# Antibody design against the molybdopterin synthase sulfur carrier subunit

The binder covers a surface of strands and loops on the molybdopterin synthase sulfur carrier subunit of Drosophila melanogaster, where exposed hydrophobic side chains lie among acidic and basic ones. All structures and outcomes here are computed, and none comes from a measurement.

Target sequence: MNADGPVVNVHVLFFAKSRELANTPRSTVEVPTEITATELLDHLVSKFGLTSIRDNLILAHNESYIDNLSDRILFKEGDELAIIPPLSGG

Starting antibody Fv: VH: QVQLVQSGAEVKKPGASVKVSCKASGYTFTDYYIHWVRQAPGQGLEWMGRIYGDTGIAKYAPRLQDRVTMTRDTSTSTVYMELSSLRSEDTAVYYCARAEDPRNPLDYWGQGTTVTVSS VL: DVVMTQSPLSLPVTLGQPASISCKSSQSLYISNIGNVLNWFQQRPGQSPRRLIYEASNRDSGVPDRFSGSGSGTDFTLKISRVEAEDVGVYYCMQSKQLPRTFGQGTRLEIK

Co-folded model of the target and the binder:
């Protein structure tokens, strides 16, 4: 990420297929305090090897869905970011 | 088999605090959230907050934020909810409930803990 | 906060007849790649709530097929095709789009 602003650490949480691909249930990631959802998604996909599910990933910030990828997200230290793959059958 | 077993009923005076426990079993505790929901007599459900088992990070309903604290102990798979400065309107049944992620909220519930606040 | 409004608040039903409960949200609950993040719960007398429906229309395991959920955006419905005695209780909708989670006021279903 190329932002020159203040940064915070967030807890990135992986579920189901995203956990398998990331090979971890969670990771602490330093992010800019303000970033577009698109920029954030692209960074995380690259960092955690999520390319195969990128187009169907769902992001939630503190259990609030990020529906529009053009949105800017405001982070505080210790926030949670859930990486939710599309539903897989069972 | 997923179970959430809560501590027993409590009777408290106004101004006191109560700490309710919720012990989880039958699943990997650190992979899930525990939410707290309360229900005053004859009333509906009010969400109080939630805590993530792995991180211990809690978020609270704004209305209760300055009086509620949630903690967890991964070694016993237990979540605690403490409500301070109790008032008579805090008389309710307090439930814990499990959530995997935002898509799968509140799929298993504890049996409830009755807290009565009376002078 | 997302405000959830249920109607009716009291629903007397003749045994074996259908029942329908409305839930309206103050914001759309539609999320791309998921659908509508609206949940239905049943609370039988003296019991904890039990989830019946998630994502507006998906029944949980063990929930009878006489229960169905439908709707989108801001308007949602829970239907019971034939009410049975065990269906007595209070039904709540809940949005899971954002924190705080918010519930409807509840609909009390009774056999008349």
């Amino acid at each position: 990420m190329n932002a020159d602003g203040p940064v915070v650490n967030v807890h990135v949480l992986f579920f189901a297929k995203s956990r398998e691909l990331a090979n971890t249930p969670r990771s602490t990631v330093e992010v800019p305090t303000e970033i577009t959802a698109t920029e954030l998604l692209d960074h995380l996909v690259s960092k955690f090897g999520l390319t195969s599910i990128r187009d169907n990933l769902i992001l939630a910030h503190n259990e609030s869905y990020i529906d529009n990828l053009s949105d800017r997200i405001l982070f505080k230290e210790g926030d949670e970011l859930a990486i939710i793959p599309p539903l897989s059958g069972g | 088999q997923v179970q959430l077993v809560q501590s027993g009923a409590e009777v408290k005076k106004p101004g006191a605090s109560v700490k309710v426990s919720c012990k989880a079993s039958g699943y990997t505790f650190t992979d899930y959230y525990i939410h707290w929901v309360r229900q005053a007599p004859g009333q509906g459900l009010e969400w109080m907050g939630r805590i993530y088992g792995d991180t211990g990070i809690a978020k609270y309903a704004p209305r209760l934020q300055d009086r509620v604290t949630m903690t967890r102990d991964t070694s016993t798979s237990t979540v605690y909810m403490e409500l301070s400065s109790l008032r008579s309107e805090d008389t309710a049944v307090y439930y814990c409930a499990r959530a995997e992620d935002p898509r799968n909220p509140l799929d298993y519930w504890g049996q409830g803990t009755t807290v009565t606040v009376s002078s | 906060d997302v405000v959830m409004t249920q109607s009716p608040l009291s629903l007397p039903v003749t045994l074996g007849q259908p029942a329908s409960i409305s839930c309206k949200s103050s914001q759309s609950l539609y999320i791309s790649n998921i659908g509508n993040v609206l949940n239905w719960f049943q609370q039988r007398p003296g019991q904890s709530p039990r989830r019946l429906i998630y994502e507006a229309s998906n029944r949980d395991s063990g929930v009878p097929d006489r229960f169905s959920g439908s709707g989108s955006g801001t308007d949602f419905t829970l239907k019971i095709s034939r009410v049975e005695a065990e269906d007595v209780g209070v039904y709540y909708c809940m949005q899971s789009k954002q924190l705080p989670r918010t519930f409807g006021q509840g609909t009390r279903l009774e056999i008349k």

Binder residues carry H: for the heavy chain or L: for the light chain, and target residues have no prefix. Numbering is sequential along each chain.

In the starting model, H:Arg50 and L:Arg101 form salt bridges with Glu63, while CDR-L1, CDR-L3 and CDR-H3 gather around Tyr65. CDR-H3 also covers Phe15, Ile84 and Leu87, and the other heavy-chain loops reach Arg19, Arg26 and Glu80. This design is the first baseline, the best design so far against which a variant is judged.

## 1. L:R101H

The short version for L:R101H: predicted binding is about unchanged. In CDR-L3, arginine forms a salt bridge with Glu63 and a hydrogen bond to its backbone, whereas the shorter histidine hardly reaches it. H:His35 gains a hydrogen bond to Glu63, which may compensate. The baseline keeps arginine.

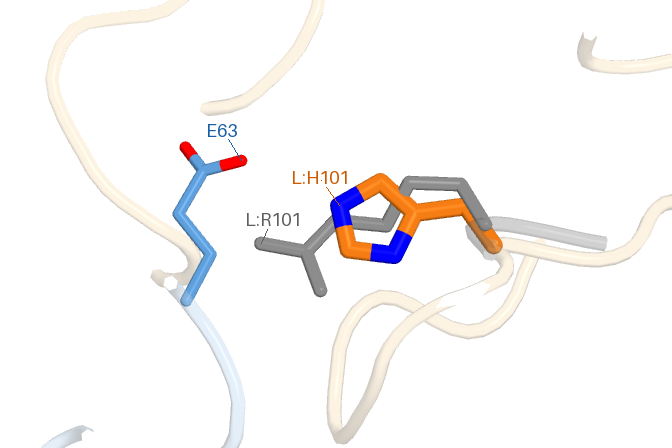
L:R101H beside Glu63, with the old side chain in gray, the new one in orange and the target in blue. Dashes in these pictures mark polar contacts in a single prediction; the discussion ignores those that don't recur across predictions.

## 2. L:I34V

The binder receives L:I34V, and the predicted outcome is an improvement in binding. This CDR-L1 position rests against Ile58 and Tyr65 with either side chain. Valine is still branched and hydrophobic, as suits those neighbors, but is one carbon smaller. The unchanged contacts do not explain the gain. L:Val34 enters the baseline.

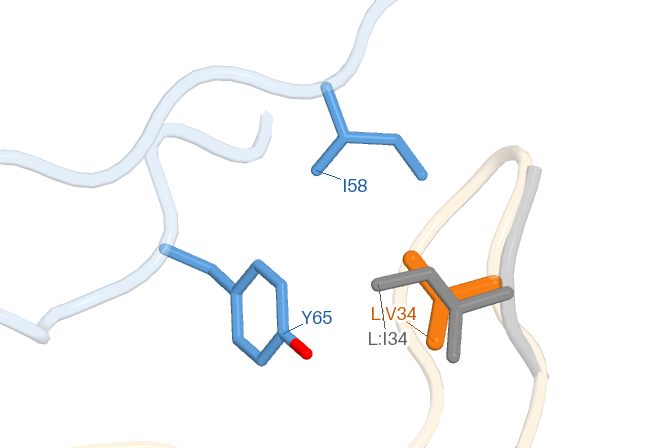
L:I34V with target residues Ile58 and Tyr65.

## 3. L:Q98K

Relative to the baseline, L:Q98K is predicted to be neutral for binding. Glutamine and lysine both lie against Ser64 from CDR-L3, and the added positive charge finds no salt-bridge partner on the target. Some heavy-chain packing on Arg26 and Ile84 is lost at no evident cost. The substitution is not kept.

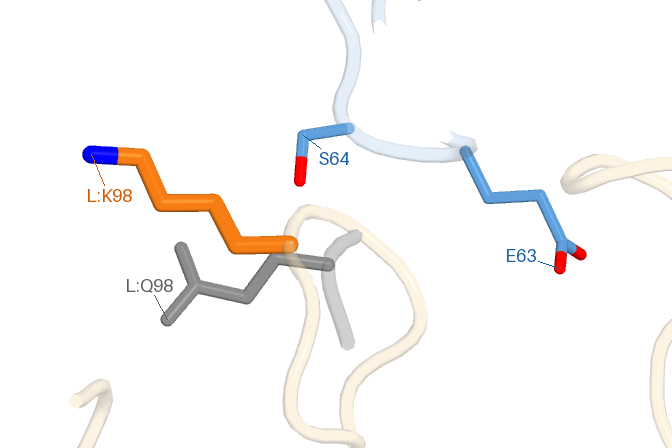
L:Q98K near Glu63 and Ser64.

## 4. H:D54W

Carrying H:D54W, the design is expected to bind more strongly than the baseline. The CDR-H2 aspartate touches Arg26 and forms a salt bridge with it. Tryptophan keeps the packing, and H:Asp31 takes over the charge pairing. Nearby, H:Tyr33 settles against Glu80, and H:Ile57 shifts from His11 and Glu80 to Gly78.

A broad aromatic ring is a good partner for arginine's flat guanidinium group, so the gain may come from covering Arg26 while another residue balances its charge. H:Trp54 is carried forward.

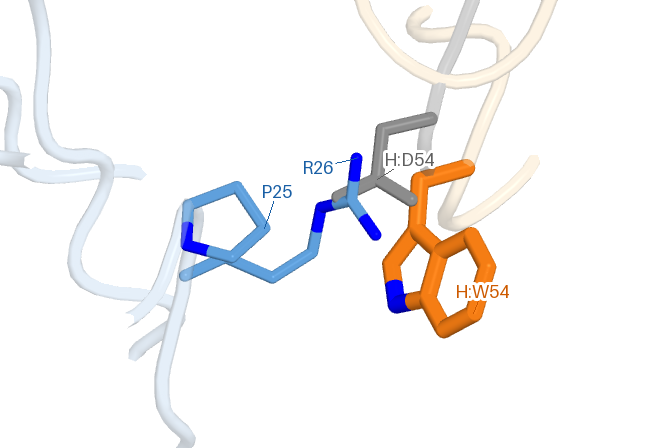
H:D54W with Pro25 and Arg26.

## 5. L:S96N

In short, L:S96N gives weaker predicted binding. Both serine and asparagine only graze Tyr65 from CDR-L3, so direct contact does not explain the decline. Elsewhere, H:Pro102 loses its packing on Glu63, and H:Arg103 trades Leu87 for Ile58. The larger side chain may disturb how the binder's loops fit together. Serine stays.

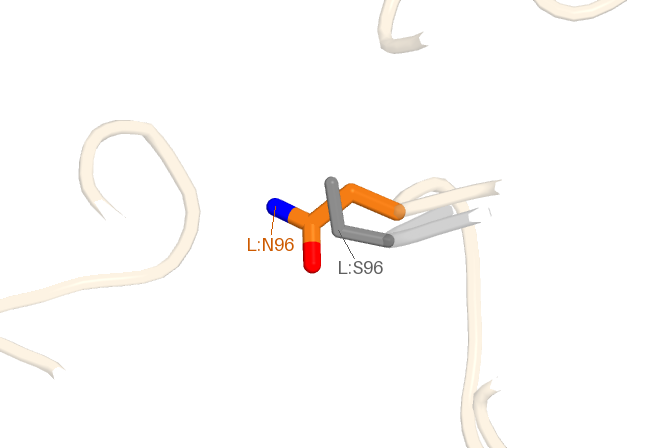
L:S96N, with no target residue close enough to be drawn.

## 6. H:H35R

The substitution H:H35R is made, and computed binding declines. In the baseline, this CDR-H1 histidine forms a hydrogen bond with Glu63. Arginine could in principle pair with that acid, yet it makes no stable contact with the target, and H:Pro102 loses its packing on Ala60, Glu63 and Tyr65. The long side chain probably fits poorly here. The baseline is unchanged.

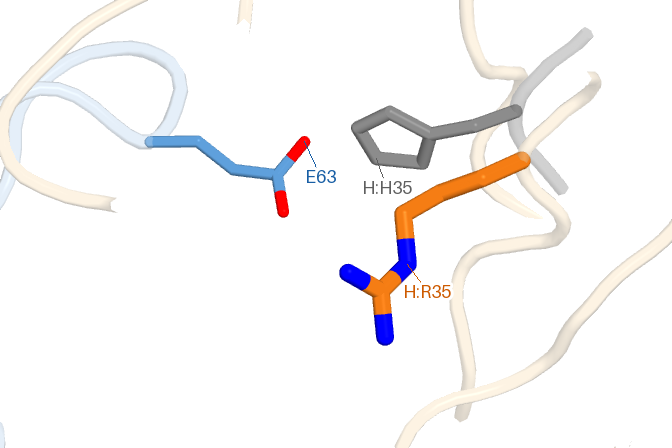
H:H35R and target residue Glu63.

## 7. H:D101N

Compared with the baseline, H:D101N is predicted to be highly beneficial for binding. The CDR-H3 aspartate lies against Phe15, and asparagine reaches Ile84 as well. H:Pro102 gains a backbone hydrogen bond to Tyr65, while H:Arg103 adds packing on Ile58 and Tyr65.

Asparagine has nearly the shape of aspartate without the charge. Stripping water from a carboxylate beside hydrophobic residues is costly, so the neutral amide plausibly lets the loop sit closer. H:Asn101 joins the baseline.

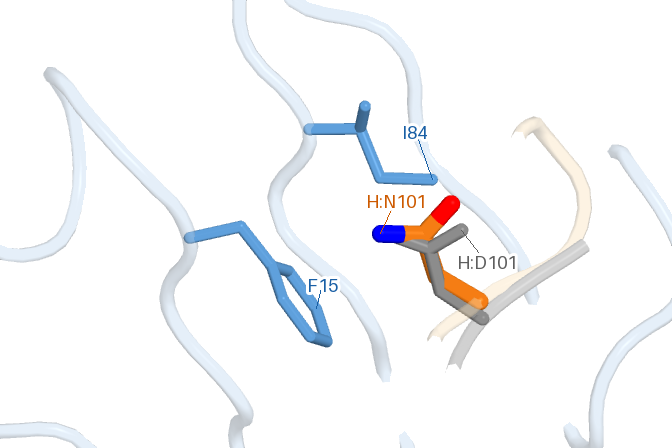
H:D101N beside Phe15 and Ile84.

## 8. L:Q98N

With L:Q98N, the design is expected to bind about as well as the baseline. Glutamine now only brushes Glu63 and Ser64, and the shorter asparagine rests on Ser64. H:Arg103 gains contacts with Pro86 and Gly89 in the target's tail but gives up packing on Tyr65. These exchanges appear to balance, and glutamine stays.

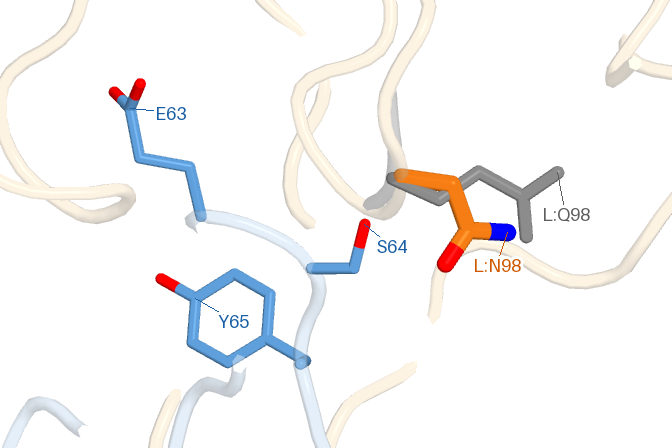
L:Q98N with Glu63, Ser64 and Tyr65.

## 9. L:S96N

The short version for L:S96N, now alongside H:Asn101: much weaker predicted binding. Again, neither side chain makes more than glancing contact with Tyr65. Although some heavy-chain contacts form, H:Asp31 loses its salt bridge to Arg19, H:Tyr33 its packing on Glu80, and H:Glu100 its packing on Phe15. A decline in both backgrounds suggests that the small serine supports the interface indirectly, and it is retained.

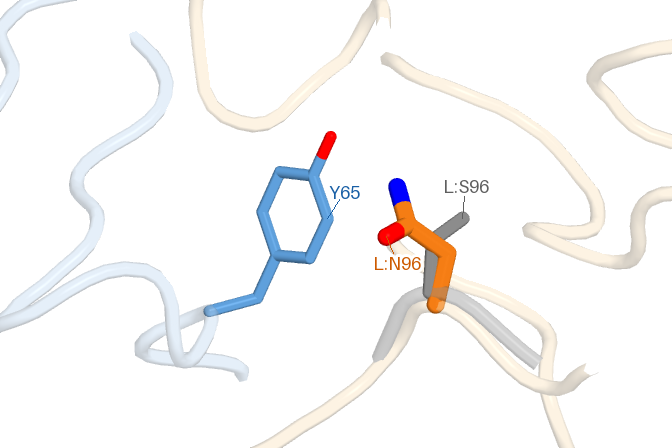
L:S96N near Tyr65.

## 10. H:H35K

The binder receives H:H35K, and the modelled result is a decline in binding. Lysine replaces histidine's hydrogen bond to Glu63 with a salt bridge, but CDR-H3 loses contacts with Phe15, Ile84 and Ala60. Since arginine also disturbs that loop, a long cationic side chain here seems to cost more in fit than charge pairing can repay. Histidine stays.

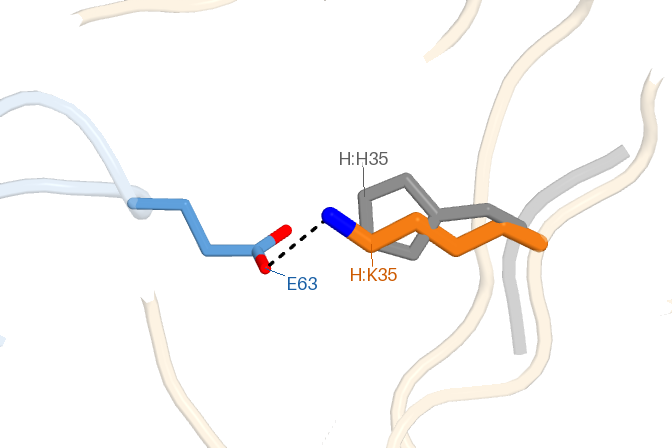
H:H35K beside Glu63.

## 11. L:K97N

Relative to the baseline, L:K97N is predicted to be strongly detrimental to binding. This CDR-L3 residue forms a backbone-to-backbone hydrogen bond with Tyr65, which asparagine preserves. The losses lie elsewhere: H:Asp31 with Arg19, H:Glu100 with Phe15, and the hydrogen bond between H:Pro102 and Tyr65. Lysine may help position the loops, though its own contact does not explain the result. It remains in the baseline.

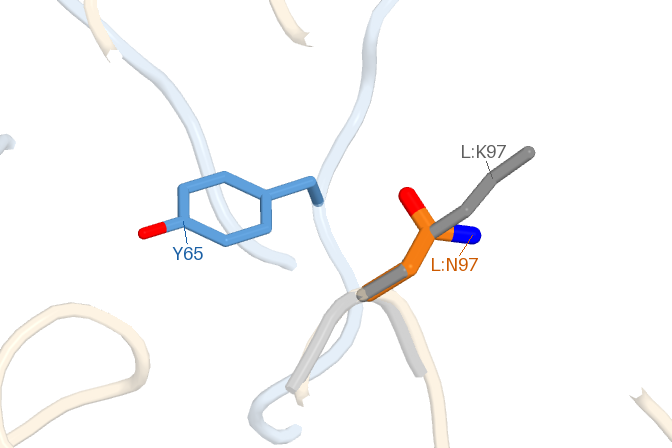
L:K97N with Tyr65.

## 12. H:D31Y

Carrying H:D31Y, the design is expected to bind more weakly than the baseline. The CDR-H1 aspartate forms salt bridges with Arg19 and Arg26, whereas tyrosine lies against Pro25 and Arg26. The new packing apparently cannot replace the negative charge, perhaps because H:Trp54 supplies none either. Aspartate is kept.

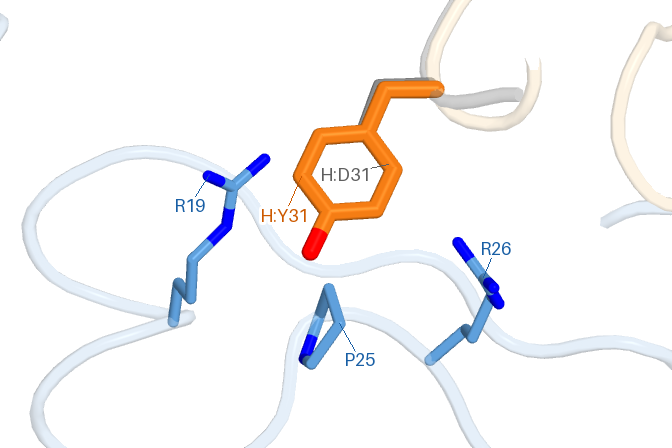
H:D31Y with Arg19, Pro25 and Arg26.

## 13. L:V34I

In brief, L:V34I leaves predicted binding about the same. The restored isoleucine contacts Ile58 and Tyr65 just as valine does, with mixed gains and losses elsewhere. Valine's earlier advantage is not evident in this background, so it may depend on the surrounding sequence. The baseline keeps valine.

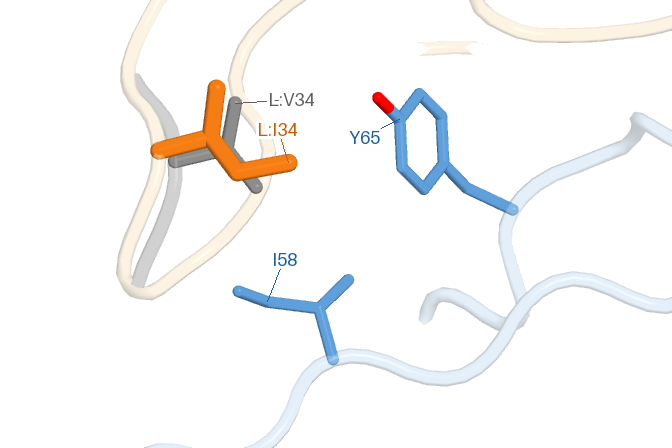
L:V34I beside Ile58 and Tyr65.

## 14. H:W54D

The reversion H:W54D is made, and predicted binding declines. Aspartate regains its salt bridge with Arg26, but H:Asp31 loses its own, so the charge pairing merely changes hands. H:Tyr52 also loses packing on Glu80, and H:Pro102 its hydrogen bond to Tyr65. This supports the idea that a ring and an acid together serve Arg26 better than acids alone. Tryptophan stays.

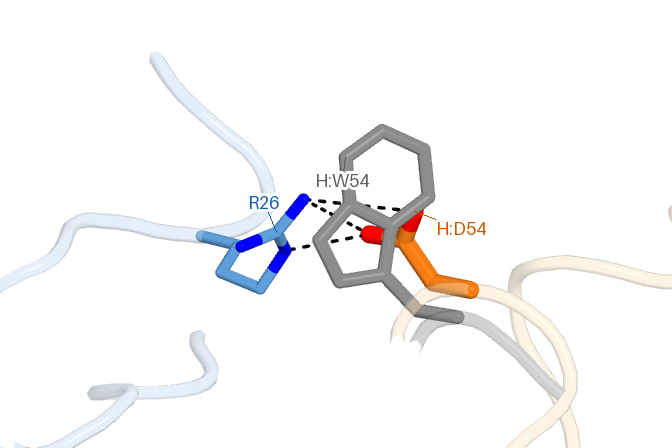
H:W54D with Arg26.

## 15. L:Q98Y

Against the baseline, L:Q98Y is predicted to be very harmful to binding. Glutamine skims Glu63 and Ser64, and tyrosine does no more at Ser64 and Asp67. Although CDR-H2 gains contacts, H:Pro102 loses its packing on Ala60 and its hydrogen bond to Tyr65, and H:Arg103 leaves Ile58. Because lysine and asparagine are tolerated, the rigid bulk of the ring is a plausible cause. The substitution is not kept.

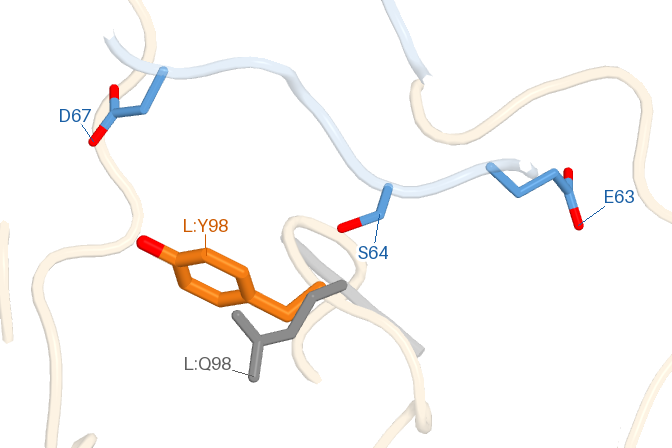
L:Q98Y near Glu63, Ser64 and Asp67.

## The final design

The best design carries H:D54W/H:D101N/L:I34V. It is predicted to bind far better than the start, and its interface is modelled with confidence.

Final sequence: VH: QVQLVQSGAEVKKPGASVKVSCKASGYTFTDYYIHWVRQAPGQGLEWMGRIYGWTGIAKYAPRLQDRVTMTRDTSTSTVYMELSSLRSEDTAVYYCARAENPRNPLDYWGQGTTVTVSS VL: DVVMTQSPLSLPVTLGQPASISCKSSQSLYISNVGNVLNWFQQRPGQSPRRLIYEASNRDSGVPDRFSGSGSGTDFTLKISRVEAEDVGVYYCMQSKQLPRTFGQGTRLEIK

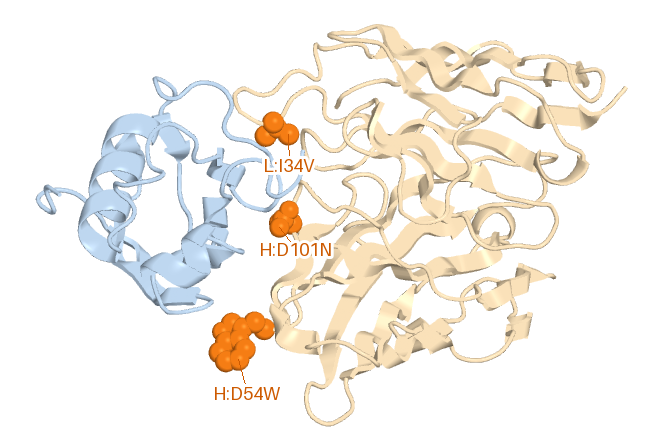
The whole final complex, with the target in pale blue, the binder in pale orange and the side chains that differ from the start as orange spheres.

## What this target wants from a binder

The modelled interface centers on Glu63 and Tyr65. Glu63 is held by H:Tyr33, H:His35, H:Arg50 and L:Arg101, although histidine is tolerated at the last of these. Tyr65 is covered by H:Pro102, H:Arg103 and the aliphatic L:Ile31, L:Val34 and L:Val37, and is secured by backbone hydrogen bonds. In the final background, valine and isoleucine serve about equally at L:34.

Beside Phe15 and Ile84, the predictions strongly favor neutral asparagine over aspartate at H:101. At the basic patch, they favor tryptophan at H:54 against Arg26, with aspartate at H:31 to pair with Arg19 and Arg26.

They also favor keeping histidine at H:35, serine at L:96, lysine at L:97 and a polar, nonaromatic residue at L:98. The substitutions they disfavor are arginine or lysine at H:35, asparagine at L:96 or L:97, and tyrosine at H:31 or L:98. Each of these costs CDR-H3 some of its contacts, so a substitution is best judged by its effect on the whole interface as well as on its nearest partner.